Fitting a minibinder to an Hsp90 ATPase activator homologue domain

How does a helical binder cover a patch of nonpolar strand residues while also satisfying the acids and arginines around it? That is the problem posed by this site on an Acidobacteriota protein containing an activator of Hsp90 ATPase homologue 1/2-like C-terminal domain. All structures and binding outcomes here are computed, and none is measured.

The target sequence: MCKTITQKVRFRAAPSAVYDLLVSATDEIGRRFRMGEGSGIVVDLAPATRVVRAWREADYPEGVFSMAAFTLRPTETGAELTLTHRGVPKALIPRTEERWRRDYWEPMKRTLTAAASG

The starting binder, 88 residues long: MKIEELKNLKAGLYSAKSEKDLEKAVKKIVKVAKSANKEDKQLLFFFLDDFFFSKEDISSPKKEIIYKYLKELIKAFDLPEEYKEYLE

This is the structural model for those sequences.
């Protein structure tokens, strides 16, 4: 049974602003990407709504990909991001959960709060 | 195969509204995948995997379709052992 990482994070910014932090101008469905420790193939892109990456890291077993799905919905004060990251090798789940929070959500909150203040 | 053709297959899958249209879309992907190169096979599998397991809640009829064809796709695509649970 594969374990699924599920995280929900709220931002004081519109879904489009959050989306623009998750997606580079060169991302395209079927194209390779590199994002922090992850690399792989872009599976789905729906502006302001959804990003899905077939995701692996250097120490994943050969040929193994997880699926990192980011979905966005508007809230009264901004946006809610839901991460569903399926198929992460079991031993790597704790570090992956921590890294999303530490290296992505926290910095993104700071970036989006600073932009809203300026 | 050209990326636009792969994107069209994805669009057909993701936009299917009925079980009949869904089964048609899955069959088309499986048929194309049988003659596709390794990279295209893998991308087509990722479209199916995402659609059935990440994109939205899966109803019982959709689960039956996925099990029927996903087993064939895992075997045909020579996918890693981590996908074997779909064969059980």
């Amino acid at each position: 049974m594969c374990k699924t990482i599920t995280q929900k994070v709220r931002f004081r910014a519109a879904p489009s602003a959050v989306y623009d932090l998750l997606v580079s101008a060169t991302d395209e469905i079927g194209r390779r990407f590199r994002m922090g420790e992850g690399s792989g193939i872009v599976v789905d892109l729906a502006p302001a709504t959804r990003v899905v990456r077939a995701w692996r890291e250097a120490d994943y077993p050969e040929g193994v990909f997880s699926m990192a799905a980011f979905t966005l919905r508007p809230t009264e004060t901004g946006a809610e991001l839901t991460l569903t990251h399926r198929g992460v090798p079991k031993a790597l789940i704790p570090r992956t959960e921590e890294r999303w929070r530490r290296d992505y959500w926290e910095p993104m909150k700071r970036t989006l709060t600073a932009a809203a203040s300026g | 195969m050209k990326i636009e053709e792969l994107k069209n297959l994805k669009a057909g899958l993701y936009s299917a509204k009925s079980e009949k249209d869904l089964e048609k879309a899955v069959k088309k992907i499986v048929k194309v995948a049988k003659s596709a190169n390794k990279e295209d096979k893998q991308l087509l599998f990722f479209f199916l995997d995402d659609f059935f397991f990440s994109k939205e809640d899966i109803s019982s009829p959709k689960k039956e379709i996925i099990y029927k064809y996903l087993k064939e796709l895992i075997k045909a695509f020579d996918l890693p052992e981590e996908y074997k649970e779909y064969l059980e």

Each step makes replacements in the baseline, the best design so far. Target residues are marked as such, and all others belong to the binder.

Does the binder grip more tightly with aspartate in place of Glu39 and tyrosine in place of Phe46? No; predicted binding is far weaker, and the starting design remains the baseline. Asp39 keeps the salt bridge to target Arg32. Tyr46 still lies against target Ala54, Phe65 and Met67, but trades target Val43 for Ile41. A hydroxyl may suit this nonpolar patch poorly, though the shorter acid could also contribute.

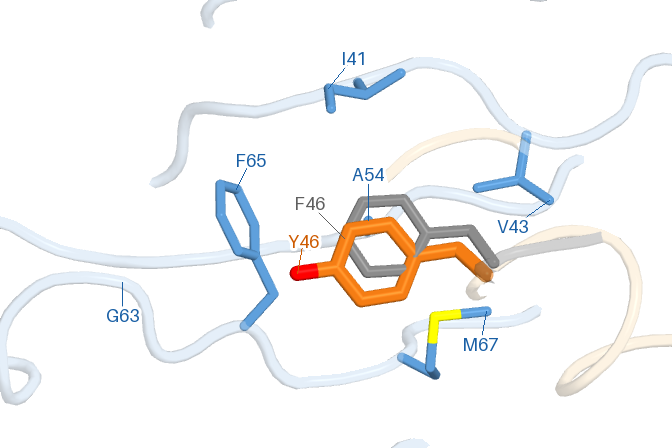
Tyrosine in place of Phe46 near target Ile41, Val43, Phe65 and Met67, with the old side chain gray, the new one orange and target residues blue. Throughout, dashed lines are the polar contacts of just the one model drawn; the discussion ignores those that don't recur across predictions.

Is it bad news to have glutamine in place of Leu43 and leucine in place of Asp50? Yes, predicted binding falls sharply, and the baseline stands. Position 43 moves from target Gly30 to Ile41, and the binder shifts. Leu50 keeps contact with target Val52 and removes a like charge near target Asp44, but gives up the salt bridge to target Arg50. Lys7 also loses its bridge to target Glu28, so lost charge pairs may outweigh the relieved repulsion.

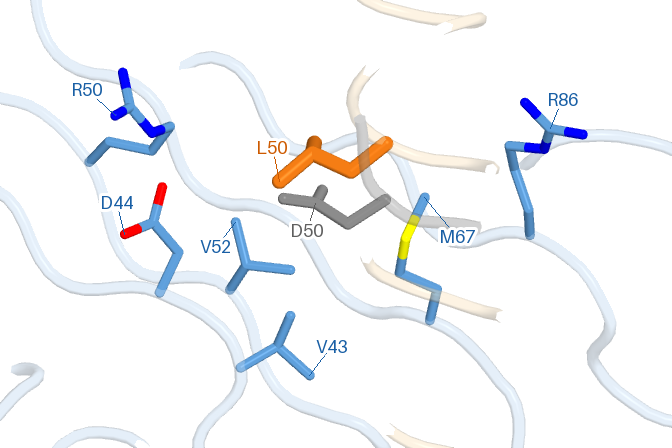
Leucine in place of Asp50, with target Asp44, Arg50 and Val52.

True or false: glutamate in place of Lys7, tryptophan in place of Phe46 and arginine in place of Lys55 weaken binding. True, greatly so in the prediction, and none is kept. Glu7 cannot pair with target Glu28 as lysine does. Trp46 adds target Ile41 to its contacts, but Phe47 comes away from target Ile29 and Val43, perhaps displaced by the larger ring. Either residue at 55 only grazes target Arg50.

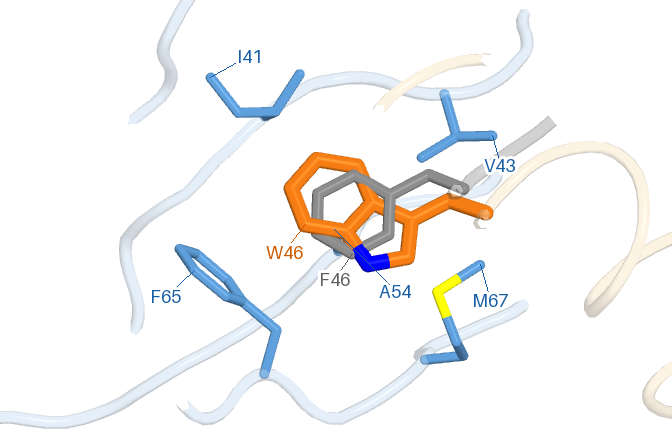
Tryptophan in place of Phe46, with target Ile41, Val43, Ala54, Phe65 and Met67.

Do methionine in place of Ile3 and tryptophan in place of Glu82 tighten binding? No; modelled binding is much weaker, and both are dropped. Met3 settles against target Glu28 and Ile29, where isoleucine makes little contact, while Lys7 loses both partners. Trp82 keeps target Val64 and adds target Gly87. The contacts do not clearly explain so large a loss.

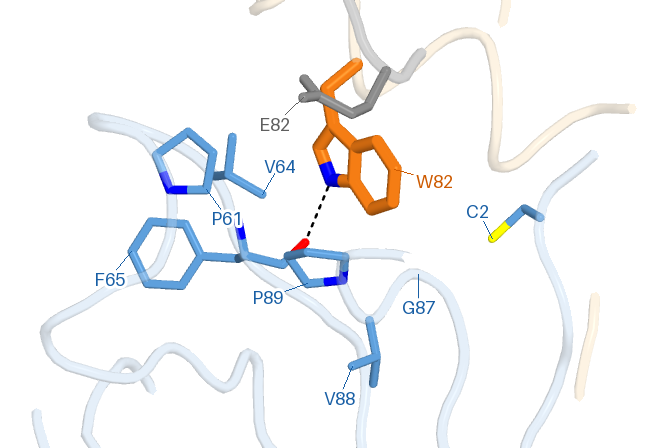
Tryptophan in place of Glu82, with target Val64 and Gly87.

Does binding suffer with valine in place of Lys10, proline in place of Asp50 and tryptophan in place of Phe53? Yes, it is predicted to suffer badly, so the baseline holds. The salt bridges from Lys10 to target Asp44 and from Asp50 to target Arg50 both vanish, and proline may also distort its helix. Trp53 rests on target Arg86, as phenylalanine does.

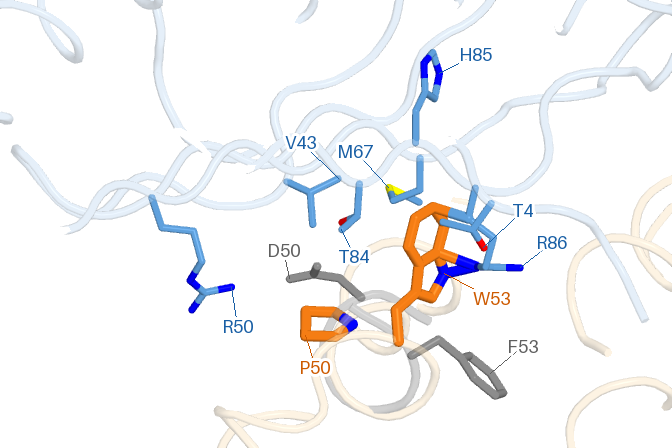
Proline in place of Asp50 and tryptophan in place of Phe53, with target Arg50 and Arg86.

True or false: arginine in place of Lys7 and aspartate in place of Ser54 make a weaker binder. True; computed binding is far weaker, and neither is kept. Despite its conserved charge, Arg7 loses lysine's hold on target Glu28 and Ile29. Position 54 exchanges a hydrogen bond to target Arg86 for a salt bridge to target Arg50, where it might compete with Asp50.

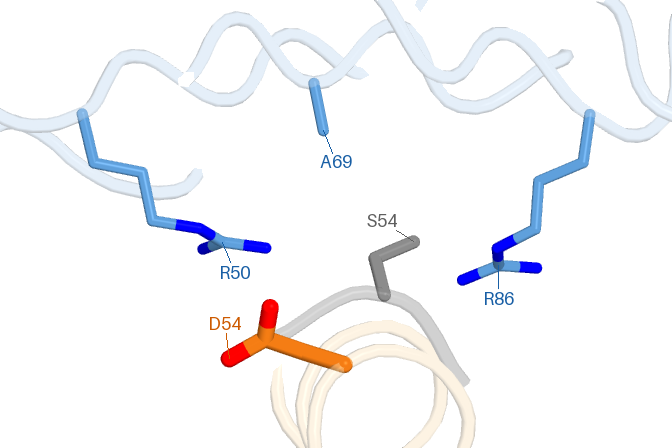
Aspartate in place of Ser54, with target Arg50 and Arg86.

Is binding tighter with proline in place of Phe47, leucine in place of Asp50 and methionine in place of Phe53? No; it is predicted to be much weaker, leaving the baseline unchanged. Pro47 keeps target Val43 but loses target Ile29, Leu50 touches target Arg50 without pairing its charge, and Met53 stays on target Arg86. The binder shifts, plausibly because of the missing bridge or a helix strained by proline.

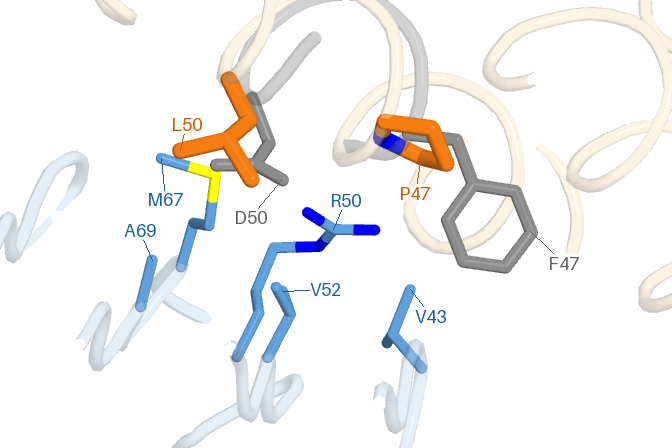
Leucine in place of Asp50 and proline in place of Phe47 near target Val43, Arg50 and Met67, with the old binder laid onto the new pose.

Are serine in place of Lys2 and histidine in place of Glu39 bad news? No, good news: predicted binding improves, and this becomes the baseline. Position 39 gives up its salt bridge to target Arg32, instead hydrogen bonding to the backbone of target Gly30 and lying against target Gly30 and Ile41. Tyr86 also gains contact with target Arg86 and Gly87. Position 2 has no lasting contact either way, so histidine is the likelier cause, although it is not tested alone.

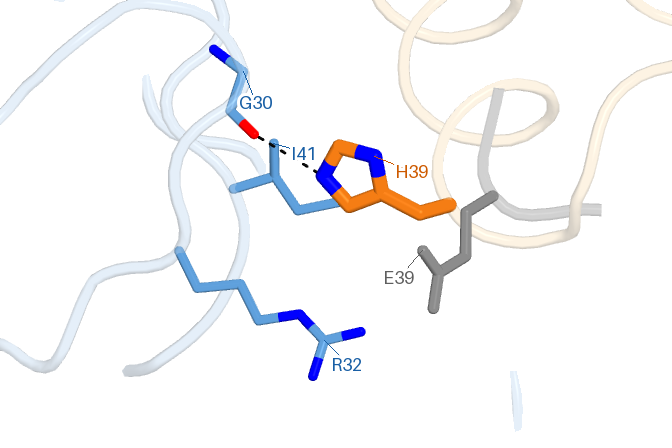
Histidine in place of Glu39, with target Gly30, Arg32 and Ile41.

True or false: serine in place of Ile3, histidine in place of Phe53 and methionine in place of Tyr86 weaken binding. True, according to the model, and the baseline stays. Position 3 moves from target Ile29 to Glu28, and His53 adds a hydrogen bond to target Arg86. Met86 keeps only target Gly87, losing tyrosine's contact with target Cys2 and its hydrogen bond to target Arg86, which may contribute to the decline.

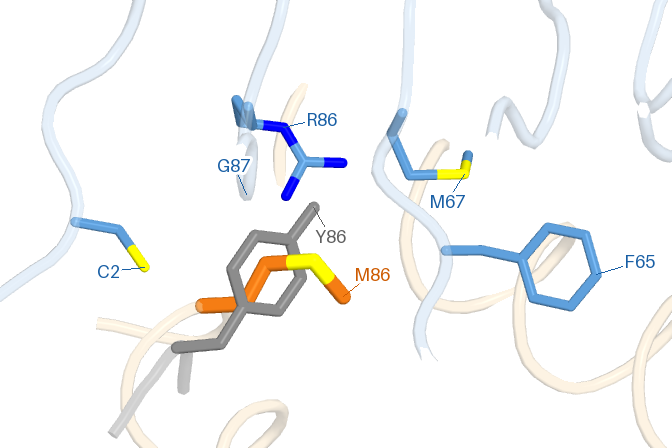
Methionine in place of Tyr86, with target Cys2, Arg86 and Gly87.

Do alanine in place of Gln42, tyrosine in place of Leu43 and phenylalanine in place of Glu85 give a tighter binder? No; expected binding is far weaker, and all are discarded. Position 42 only brushes the target before and after, and position 85 has no stable partner. Tyr43 keeps target Gly30 and adds target Ile41 and Val43, with a hydrogen bond to the latter's backbone. These gains leave the loss unexplained.

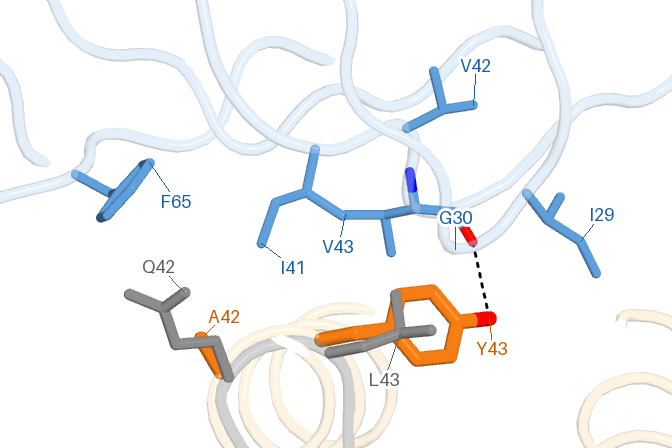
Tyrosine in place of Leu43 and alanine in place of Gln42, with target Gly30, Ile41 and Val43.

Is there harm in putting leucine in place of Lys7, leucine in place of His39 and tyrosine in place of Glu82? Yes, predicted binding weakens, so the baseline remains. The leucines forfeit the salt bridge to target Glu28 and the hydrogen bond to target Gly30, respectively. Tyr82 stays on target Val64 and bonds to the backbone of target Gly87, apparently without making up the difference.

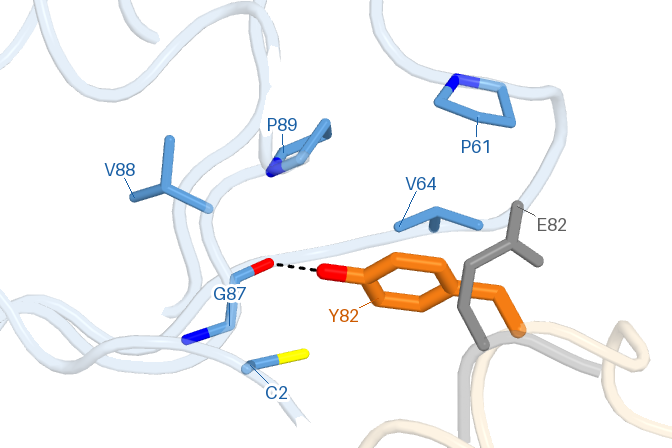
Tyrosine in place of Glu82, with target Pro61, Val64 and Gly87.

True or false: serine in place of Asp49, glutamate in place of Asp50 and glutamate in place of Pro80 weaken binding. True; modelled binding drops, and none carries forward. Glu50 preserves the contacts with target Arg50 and Val52. The cost more likely lies with Ser49, which loses the salt bridge to target Arg86, or Glu80, which loses proline's fit against target Gly63 and Val64.

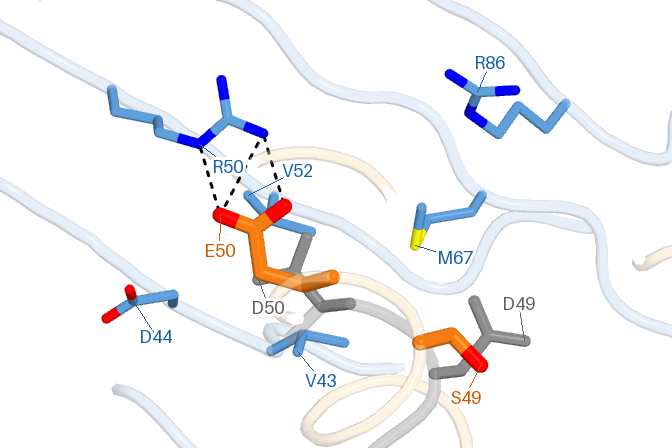
Glutamate in place of Asp50 and serine in place of Asp49, with target Arg50, Val52, Met67 and Arg86.

Is binding tighter with serine in place of Ile3, isoleucine in place of Phe47 and leucine in place of Asp49? Yes, it is predicted to be tighter, and all three enter the baseline. Ser3 leaves target Ile29 to hydrogen bond with target Glu28, while Leu6 takes up target Ile29. Ile47 only skims target Val43, giving up most of phenylalanine's contact. Leu49 trades the salt bridge to target Arg86 for nonpolar contact with target Met67, and Gln42 bonds to the backbone of target Gly63. These pairings look chemically well matched, but no single replacement can claim the gain.

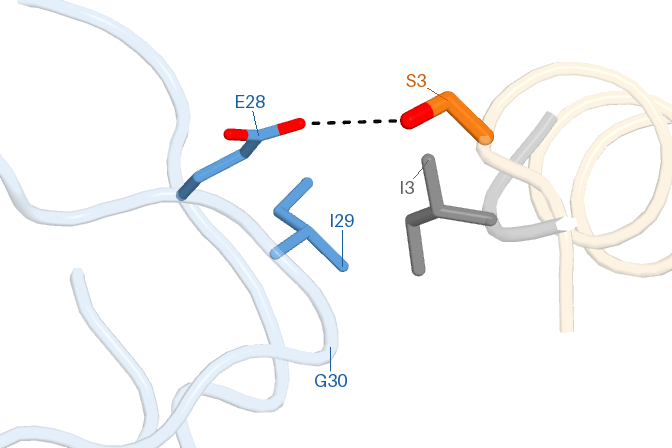
Serine in place of Ile3, with target Glu28, Ile29 and Gly30.

Are glutamine in place of Glu4 and phenylalanine in place of Leu6 bad news? Neither bad nor good: computed binding is about level, and the baseline stands. Position 4 has no lasting contact either way. Phe6 covers target Gly30 as well as Ile29, but Leu43 leaves that glycine, so the effects may cancel.

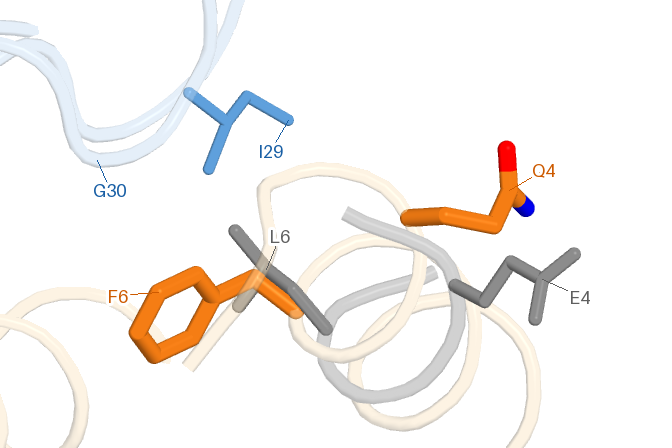
Phenylalanine in place of Leu6 and glutamine in place of Glu4, with target Ile29 and Gly30.

True or false: tryptophan in place of Tyr14, histidine in place of Glu82 and phenylalanine in place of Lys84 weaken binding. False; predicted binding barely shifts, and none is adopted. Positions 14 and 84 engage the target neither before nor after. His82 keeps target Val64 and adds a hydrogen bond to the backbone of target Gly87, with no evident benefit.

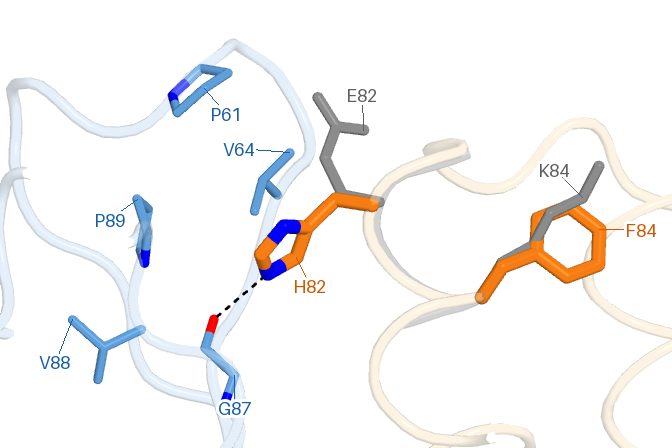
Histidine in place of Glu82 and phenylalanine in place of Lys84, with target Val64 and Gly87.

Do histidine in place of Phe53 and methionine in place of Tyr86 tighten binding? No, modelled binding is essentially unchanged, and the baseline holds. His53 still rests on target Arg86. Met86 loses tyrosine's hydrogen bonds to the target backbone but lies against target Ser66, Arg86 and Gly87. That broader contact may explain why this pair is tolerated here, unlike in the earlier step that includes it.

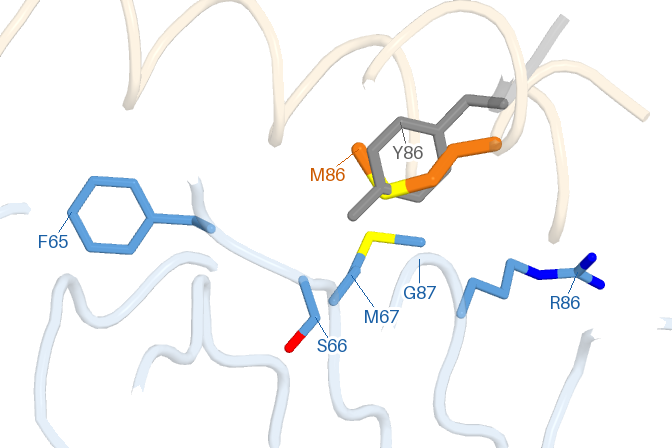
Methionine in place of Tyr86, with target Ser66, Arg86 and Gly87.

Do serine in place of Ala33, histidine in place of Phe53 and arginine in place of Lys71 hurt binding? They are predicted neither to hurt nor to help, and are not kept. Positions 33 and 71 have no stable target partner, and either ring at 53 lies against target Arg86.

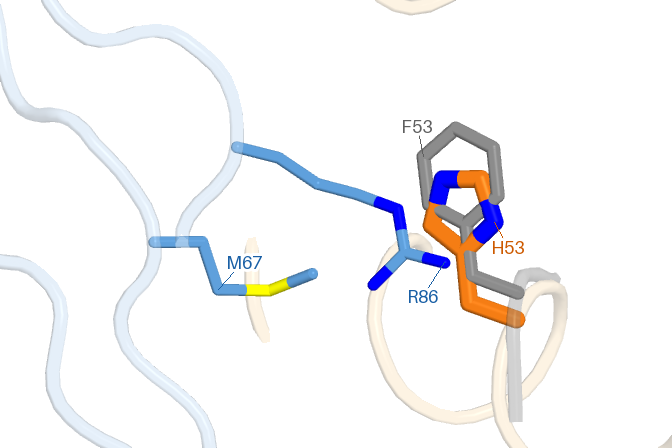
Histidine in place of Phe53, with target Met67 and Arg86.

The best design overall carries Ser2, Ser3, His39, Ile47 and Leu49. It is predicted to bind far better than the starting design, with a confidently modelled interface.

Its sequence: MSSEELKNLKAGLYSAKSEKDLEKAVKKIVKVAKSANKHDKQLLFFILLDFFFSKEDISSPKKEIIYKYLKELIKAFDLPEEYKEYLE

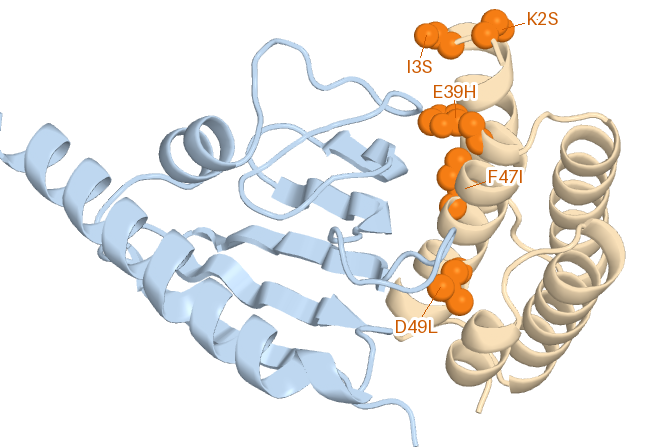
The whole final complex, with the target pale blue, the binder pale orange and side chains that differ from the start as orange spheres.

What, then, does this target want? The predictions favor a nonpolar center on the binder's third helix: Phe46 against target Val43, Ala54, Phe65 and Met67, flanked by Leu43 on target Gly30 and Ile41 and Leu49 on target Met67. Around it they favor salt bridges from Lys10 to target Asp44 and Asp50 to target Arg50, and hydrogen bonds from Ser3 to target Glu28 and from His39 and Gln42 to the target backbone. Pro80, Glu82 and Tyr83 cover target Val64. In the final setting, phenylalanine or histidine serves at 53, and methionine is tolerated for Tyr86 alongside His53.

The predictions disfavor designs with proline in the third helix, larger rings at 46, glutamine or tyrosine at 43, or no acid at 50. Because every step combines replacements, these preferences are inferences, and added contacts alone are no guarantee of better predicted binding.